# A nanobody against a strand and loops of a BppU N-terminal domain

An exposed β-strand offers a binder backbone hydrogen bonds, but these groups are already well satisfied by water, and the side chains around them must also be accommodated. That was the problem posed by this site on the BppU N-terminal domain-containing protein of Sphingobium jiangsuense, where acidic and amide side chains lay beside a hydrophobic patch and several loops. All structures were predicted, and every binding outcome was computed from their interfaces rather than measured.

Target sequence: MRTERMDIRVYRNADYCEDWQLNDNIGAPIDLTGCTLDLKIRANAGQGSIVAAATIDLHDPENGIFTVTIDGASLSSVAGAGEIIRLAYDLRVTYPDGIQAIPVAGHIILTPGVTY

Starting nanobody (VHH) sequence: QVQLVESGGGLVQTGGSLRLSCAASGRTVSKDSFGWFRQAPGKEREFVSSILPFNDRTFYANSVKGRFTISRDNAKNTVYLQMNSLKAEDTAVYYCAASNSYFLAIRSASSYQYWGQGTQVTVSS

Residues are numbered sequentially along each chain, not by an antibody scheme. In the starting model, the nanobody's CDR3 paired backbone to backbone with target Asp19, Gln21 and Asn23, while its Phe103 lay against target Glu4, Met6, Trp20, Leu22 and Val104. CDR2 covered target Gly27 to Pro29 and reached Asp60, Asn63 and Ile65. All mutations were in the nanobody. Each mutant was built on and compared with the working design, the best sequence up to that point.

## The CDR3 strand and its neighbours

The first mutant combined Arg107→Lys and Ser108→Asn in CDR3. Arg107 had formed a salt bridge with target Asp19, and Ser108 had grazed target Glu18. Set against the working design, the mutant was predicted to bind far more weakly, and it could not be placed reliably on the target. Lysine keeps the charge but lacks arginine's reach and broad hydrogen-bonding head. That may have mattered, although the two mutations were not separated.

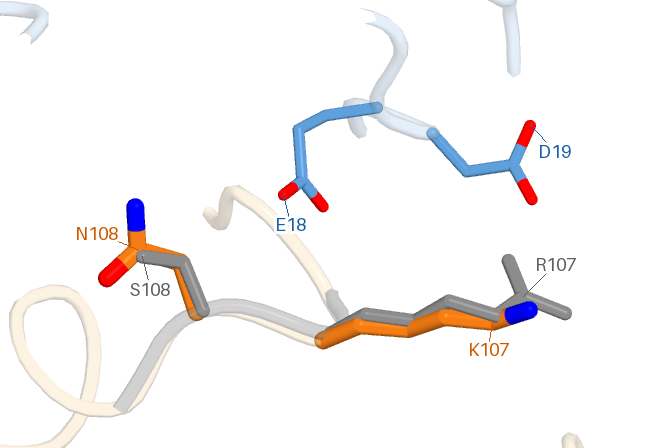
Arg107→Lys and Ser108→Asn near target Glu18 and Asp19, with old side chains in gray, new ones in orange and target residues in blue. Here and below, any dashes link polar atoms that lie close in one sampled model; some don't hold up in repeat predictions, and the text doesn't count them.

Phe54→Ile in CDR2 was paired with Leu104→Glu in CDR3. Phe54 had rested on target Gly27, Ala28 and Pro29, and the backbone of Leu104 had hydrogen-bonded to that of target Gln21. The prediction flagged this mutant as probably much looser than the working design, with no dependable bound structure. Either the loss of a flat ring or the added negative charge beside an acidic strand could have been responsible.

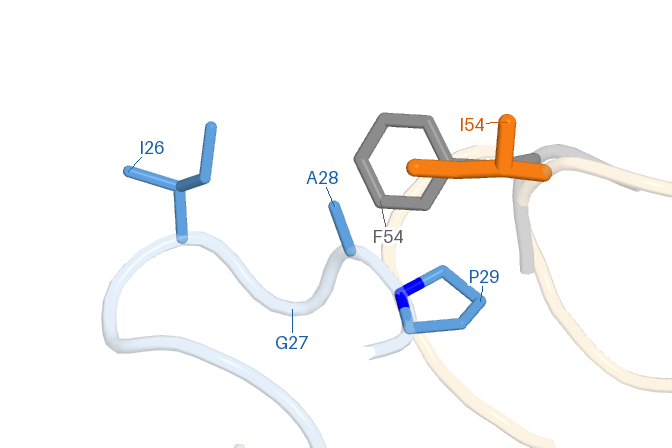
Phe54→Ile, laid onto the earlier design's pose, beside target Ile26, Gly27, Ala28 and Pro29.

Asn55→Thr changed a CDR2 residue that had hydrogen-bonded to target Asn63. For predicted binding the mutation was inconsequential, and it was not kept. Threonine only brushed target Asn63, suggesting that the original bond was worth little, as is common where water can replace a polar partner.

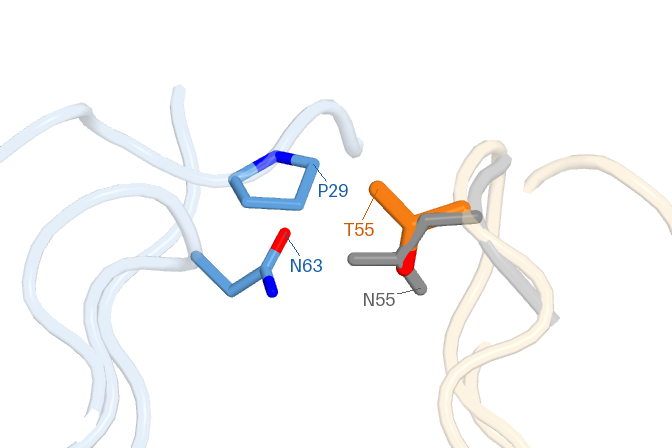
Asn55→Thr near target Pro29 and Asn63.

Ser101→Asn and Ser108→Asn altered both ends of the paired CDR3 segment. Ser101 had lightly touched target Glu4 and Asn23, and Ser108 target Glu18. Compared with the working design, predicted binding was inferior, and the placement of the nanobody was uncertain. Both ends may have had little room for a larger side chain, but neither was tested alone.

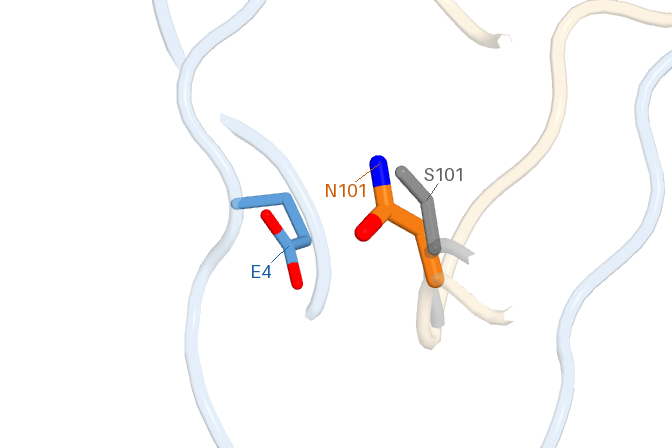
Ser101→Asn near target Glu4.

Ser33→Thr in CDR1 was combined with Leu104→Phe. Both original residues had met target Gln21, Ser33 marginally and Leu104 through backbone pairing. This mutant was flagged as probably far looser, and modelling did not settle on a bound arrangement. Both replacements added bulk near the same target residue, so crowding was a plausible cause.

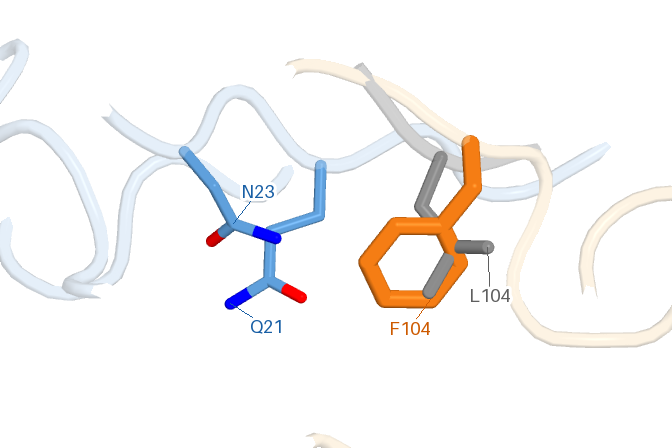
Leu104→Phe beside target Gln21 and Asn23.

Ile106→Asp replaced a CDR3 residue that had paired with the backbone of target Asp19 and lain against Asp19 and Gln21. For predicted binding this single mutation was very harmful, leaving no trustworthy model of the complex. It probably removed nonpolar cover from the strand pairing while putting a carboxylate next to the target's own. The starting sequence remained the working design.

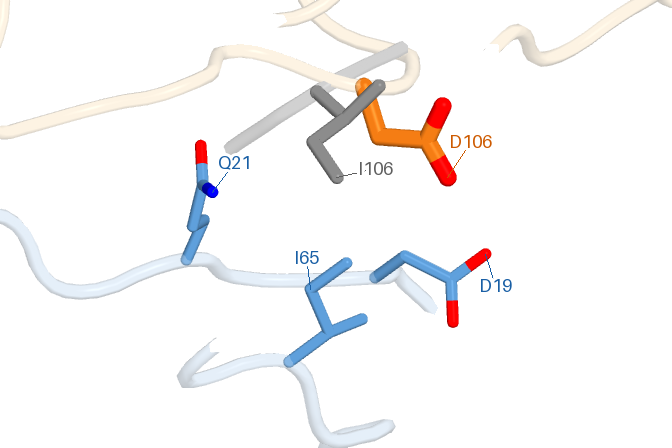
Ile106→Asp, laid onto the earlier design's pose, near target Asp19, Gln21 and Ile65.

## Contacts around target Asn23 and Asp60

Ser101→Gly and Tyr102→Glu were introduced together. Ser101 had made only glancing contact with target Glu4 and Asn23. Tyr102 had spread across target Arg2, Glu4, Asp24 and Asn25 and paired with the backbone of Asn23. Against the working design, predicted binding was superior, and both mutations were carried forward. Gly101 gained a backbone hydrogen bond to target Asn23. Glu102 kept the pairing, stayed against target Asp24 and Asn25, and hydrogen-bonded to the backbone of target Arg2. Removing the serine side chain may have let the loop settle closer, though the gain belonged to the pair.

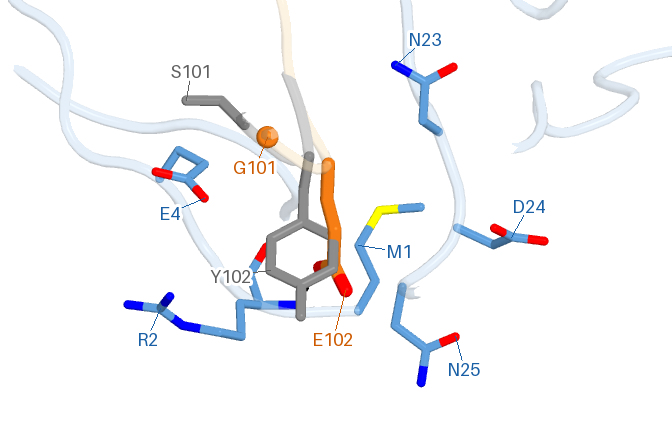
Ser101→Gly and Tyr102→Glu among target Arg2, Glu4, Asn23, Asp24 and Asn25.

In CDR2, Asn55→Ser was combined with Arg57→Lys. Asn55 had bonded to target Asn63, while Arg57 had formed a salt bridge with target Asp60 and leaned on Ile65. The mutant was flagged as probably tighter and became the working design. Lys57 preserved both of arginine's interactions, and Ser55 scarcely reached target Asn63. These contacts did not explain the gain, but they again suggested that the bond to Asn63 was dispensable.

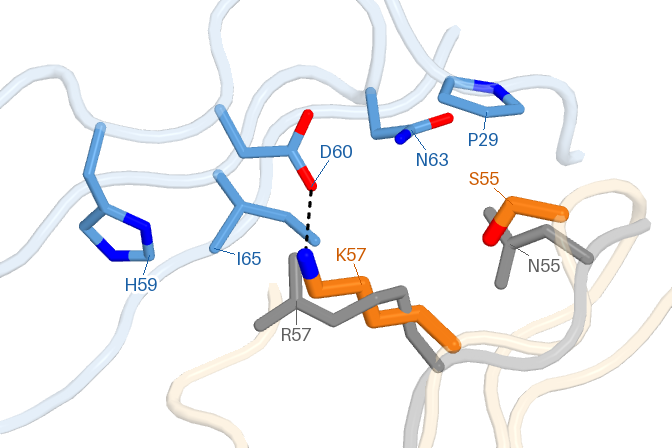
Asn55→Ser and Arg57→Lys near target Pro29, Asp60, Asn63 and Ile65.

## CDR2 at the target's Gly27–Pro29 loop, with CDR1 and CDR3 partners

Ser33→Asn was paired with Phe54→Tyr. Ser33 had skimmed target Gln21, and Phe54 had covered target Gly27 to Pro29. For predicted binding the pair made no appreciable difference, and it was not retained. Asn33 hydrogen-bonded to target Gln21, while Tyr54 stayed on Ala28 and Pro29 of the target. The new bond may have done little more than replace one to water.

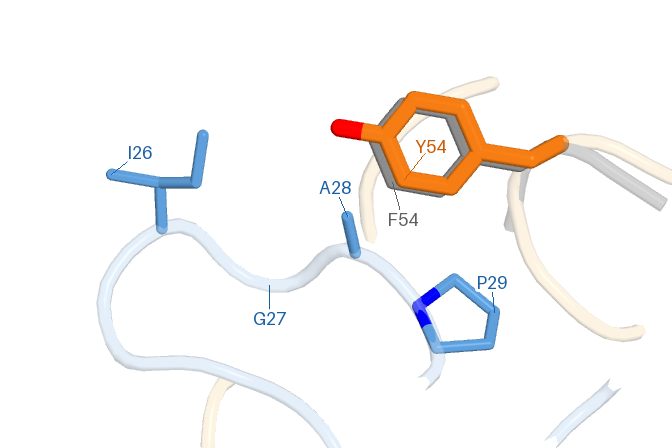
Phe54→Tyr, from the mutant also carrying Ser33→Asn, beside target Ile26 to Pro29.

Phe54→Tyr, at the same loop, was next combined with Gly101→Leu, at the residue whose backbone had bonded to target Asn23. Set against the working design, this mutant had inferior predicted binding. Tyr54 kept the loop contacts, but Leu101 lost the hydrogen bond and only grazed target Glu4 and Asn23. The leucine side chain may have held the backbone away from its partner.

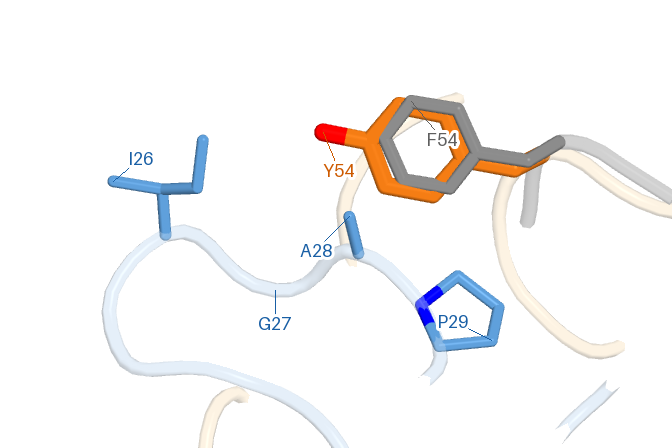
Phe54→Tyr, from the mutant also carrying Gly101→Leu, beside target Ile26 to Pro29.

Phe54→Tyr alone added a hydroxyl to the ring lying on target Gly27 to Pro29. It was flagged as probably indistinguishable from the working design, so phenylalanine stayed. Tyr54 retained the packing and added a hydrogen bond to the backbone of target Ile26, to no evident benefit. This neutral result pointed to Gly101→Leu as the cause of the preceding loss.

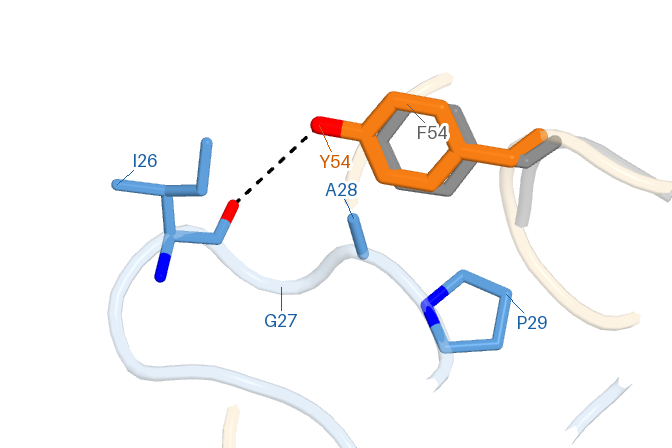
Phe54→Tyr alone beside target Ile26, Gly27, Ala28 and Pro29.

Phe54→Tyr was then joined by Asp56→Gly, which changed a CDR2 residue with no persistent target contact. For predicted binding the combination was harmful. Tyr54 still covered the loop and Gly56 made no steady contact, but in CDR3 Gly101 lost its bond to target Asn23, while Glu102 came to rest against that residue. Since the tyrosine alone had been neutral, the glycine was the likely cause, perhaps by loosening CDR2 and shifting the nanobody's seating.

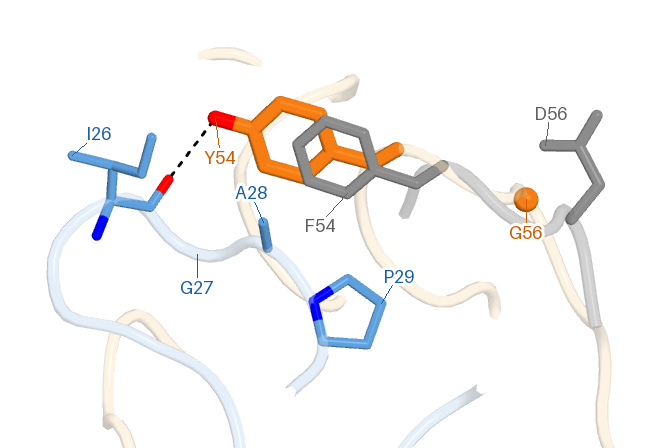
Phe54→Tyr and Asp56→Gly near target Ile26 to Pro29.

Lys31→Thr in CDR1 was combined with Gly101→Leu. Lys31 had no lasting target contact, whereas Gly101 had bonded to target Asn23. Compared with the working design, predicted binding was far inferior. Thr31 brushed target Gly27, and Leu101 pressed against target Glu4, again without the bond to Asn23. Leucine fitted the earlier pattern, and losing a positive charge near an acidic target may have deepened the loss.

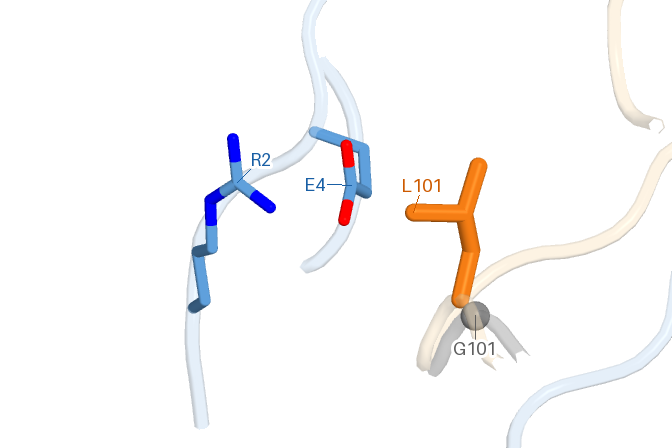
Gly101→Leu near target Arg2 and Glu4.

Pro53→Gly altered the CDR2 residue just before Phe54, which had lightly touched target Gly27. The mutant was flagged as probably tighter and became the working design. Gly53 made only faint contact with target Pro29, so direct interactions did not account for the gain. Removing proline's backbone constraint may have let CDR2 sit more comfortably against the loop.

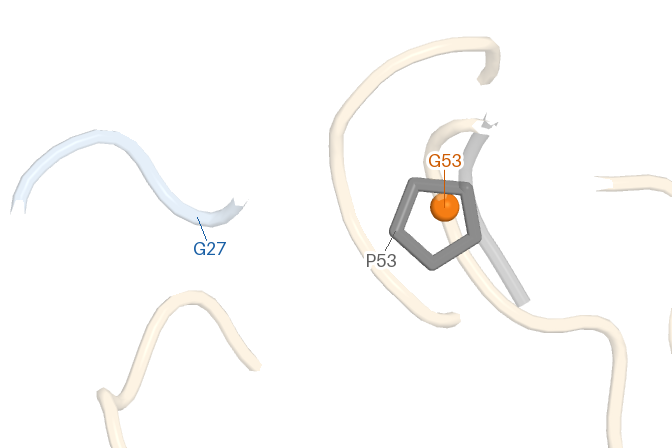
Pro53→Gly near target Gly27.

## The surface around target Ile65 and Gln21

Phe54→His and Lys57→His were tested together. Phe54 had covered target Gly27 to Pro29, and Lys57 had paired its charge with target Asp60 while resting on Ile65. For predicted binding the mutations were harmful. His54 bonded to the backbone of target Gly27 and stayed on Ala28 and Pro29. His57 hydrogen-bonded to target Asp60 and lay against Asn63 and Ile65, while the nanobody's Ala105 lost contact with target Glu18. Mostly neutral histidine was probably a poor substitute for lysine's charge, although the smaller, more polar ring at position 54 could also have contributed.

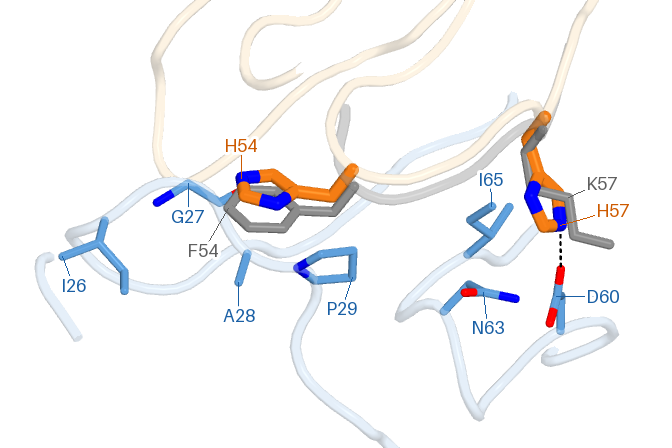
Phe54→His and Lys57→His near target Gly27 to Pro29, Asp60, Asn63 and Ile65.

Lys57→Tyr was combined with Leu104→Thr, changing the partner of target Asp60 and Ile65 and the residue paired with target Gln21. Against the working design, predicted binding was far inferior. Tyr57 lay on target Asp60 and Ile65 without a salt bridge, and Thr104 kept the backbone pairing. New contacts from Glu102 to the backbone of target Asn25 and from Phe103 to target Leu22 did not compensate. The lost charge was a likely factor, but the leucine side chain may also have been needed.

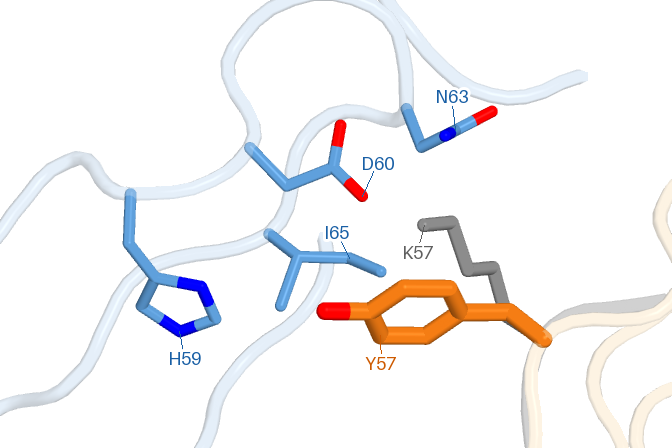
Lys57→Tyr near target His59, Asp60, Asn63 and Ile65.

Leu52→Thr in CDR2 was paired with Gly101→Ala. Leu52 had rested on target Ile65, and Gly101 had bonded to target Asn23. The mutant was flagged as probably indistinguishable from the working design and was not adopted. Thr52 lay against target Gln21 instead, and Ala101 kept the backbone bond, suggesting that position 101 had room for a methyl group.

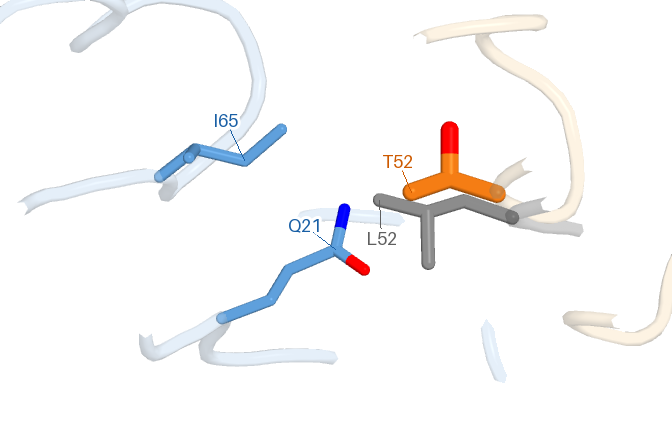
Leu52→Thr near target Gln21 and Ile65.

## The resulting interface

The best design overall carried Pro53→Gly, Asn55→Ser, Arg57→Lys, Ser101→Gly and Tyr102→Glu. Its interface was modelled with confidence, and it was predicted to bind far better than the starting nanobody.

Final sequence: QVQLVESGGGLVQTGGSLRLSCAASGRTVSKDSFGWFRQAPGKEREFVSSILGFSDKTFYANSVKGRFTISRDNAKNTVYLQMNSLKAEDTAVYYCAASNGEFLAIRSASSYQYWGQGTQVTVSS

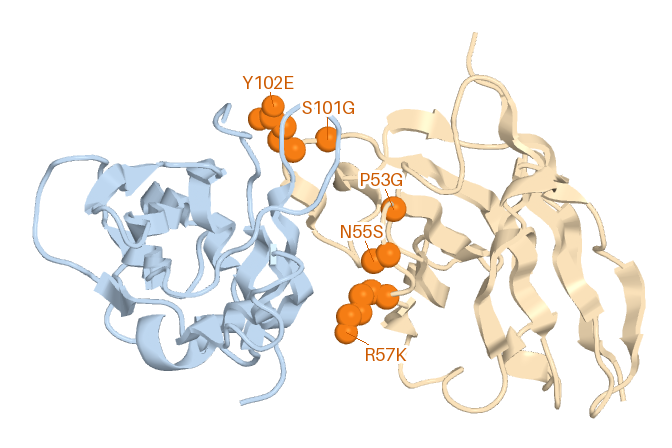
The whole final complex, with the target in pale blue, the nanobody in pale orange and side chains that differ from the start as orange spheres.

The predictions favored a CDR3 that paired with the target strand, with binder positions 102, 104 and 106 meeting the backbone of target Asn23, Gln21 and Asp19. Position 101 did best with glycine or alanine, which bonded to target Asn23, and glutamate suited position 102 alongside Gly101. Binder Phe103 occupied the patch around target Met6, Trp20 and Val104, although it was never varied. The favored design also kept Leu104, nonpolar Ile106, a salt bridge from Arg107 to target Asp19, and small Ser108. Of these, only position 106 was tested in isolation.

In CDR2, the predictions favored glycine over proline at 53, phenylalanine or tyrosine at 54 against target Gly27 to Pro29, and a long, positive side chain at 57 reaching target Asp60 and Ile65. Added side-chain hydrogen bonds at binder positions 33 and 54 brought no computed gain. The changes to avoid were aspartate at 106 and, on the less direct evidence of double mutants, bulk at 101, glycine at 56, replacement of Leu104 and loss of the charge at 57.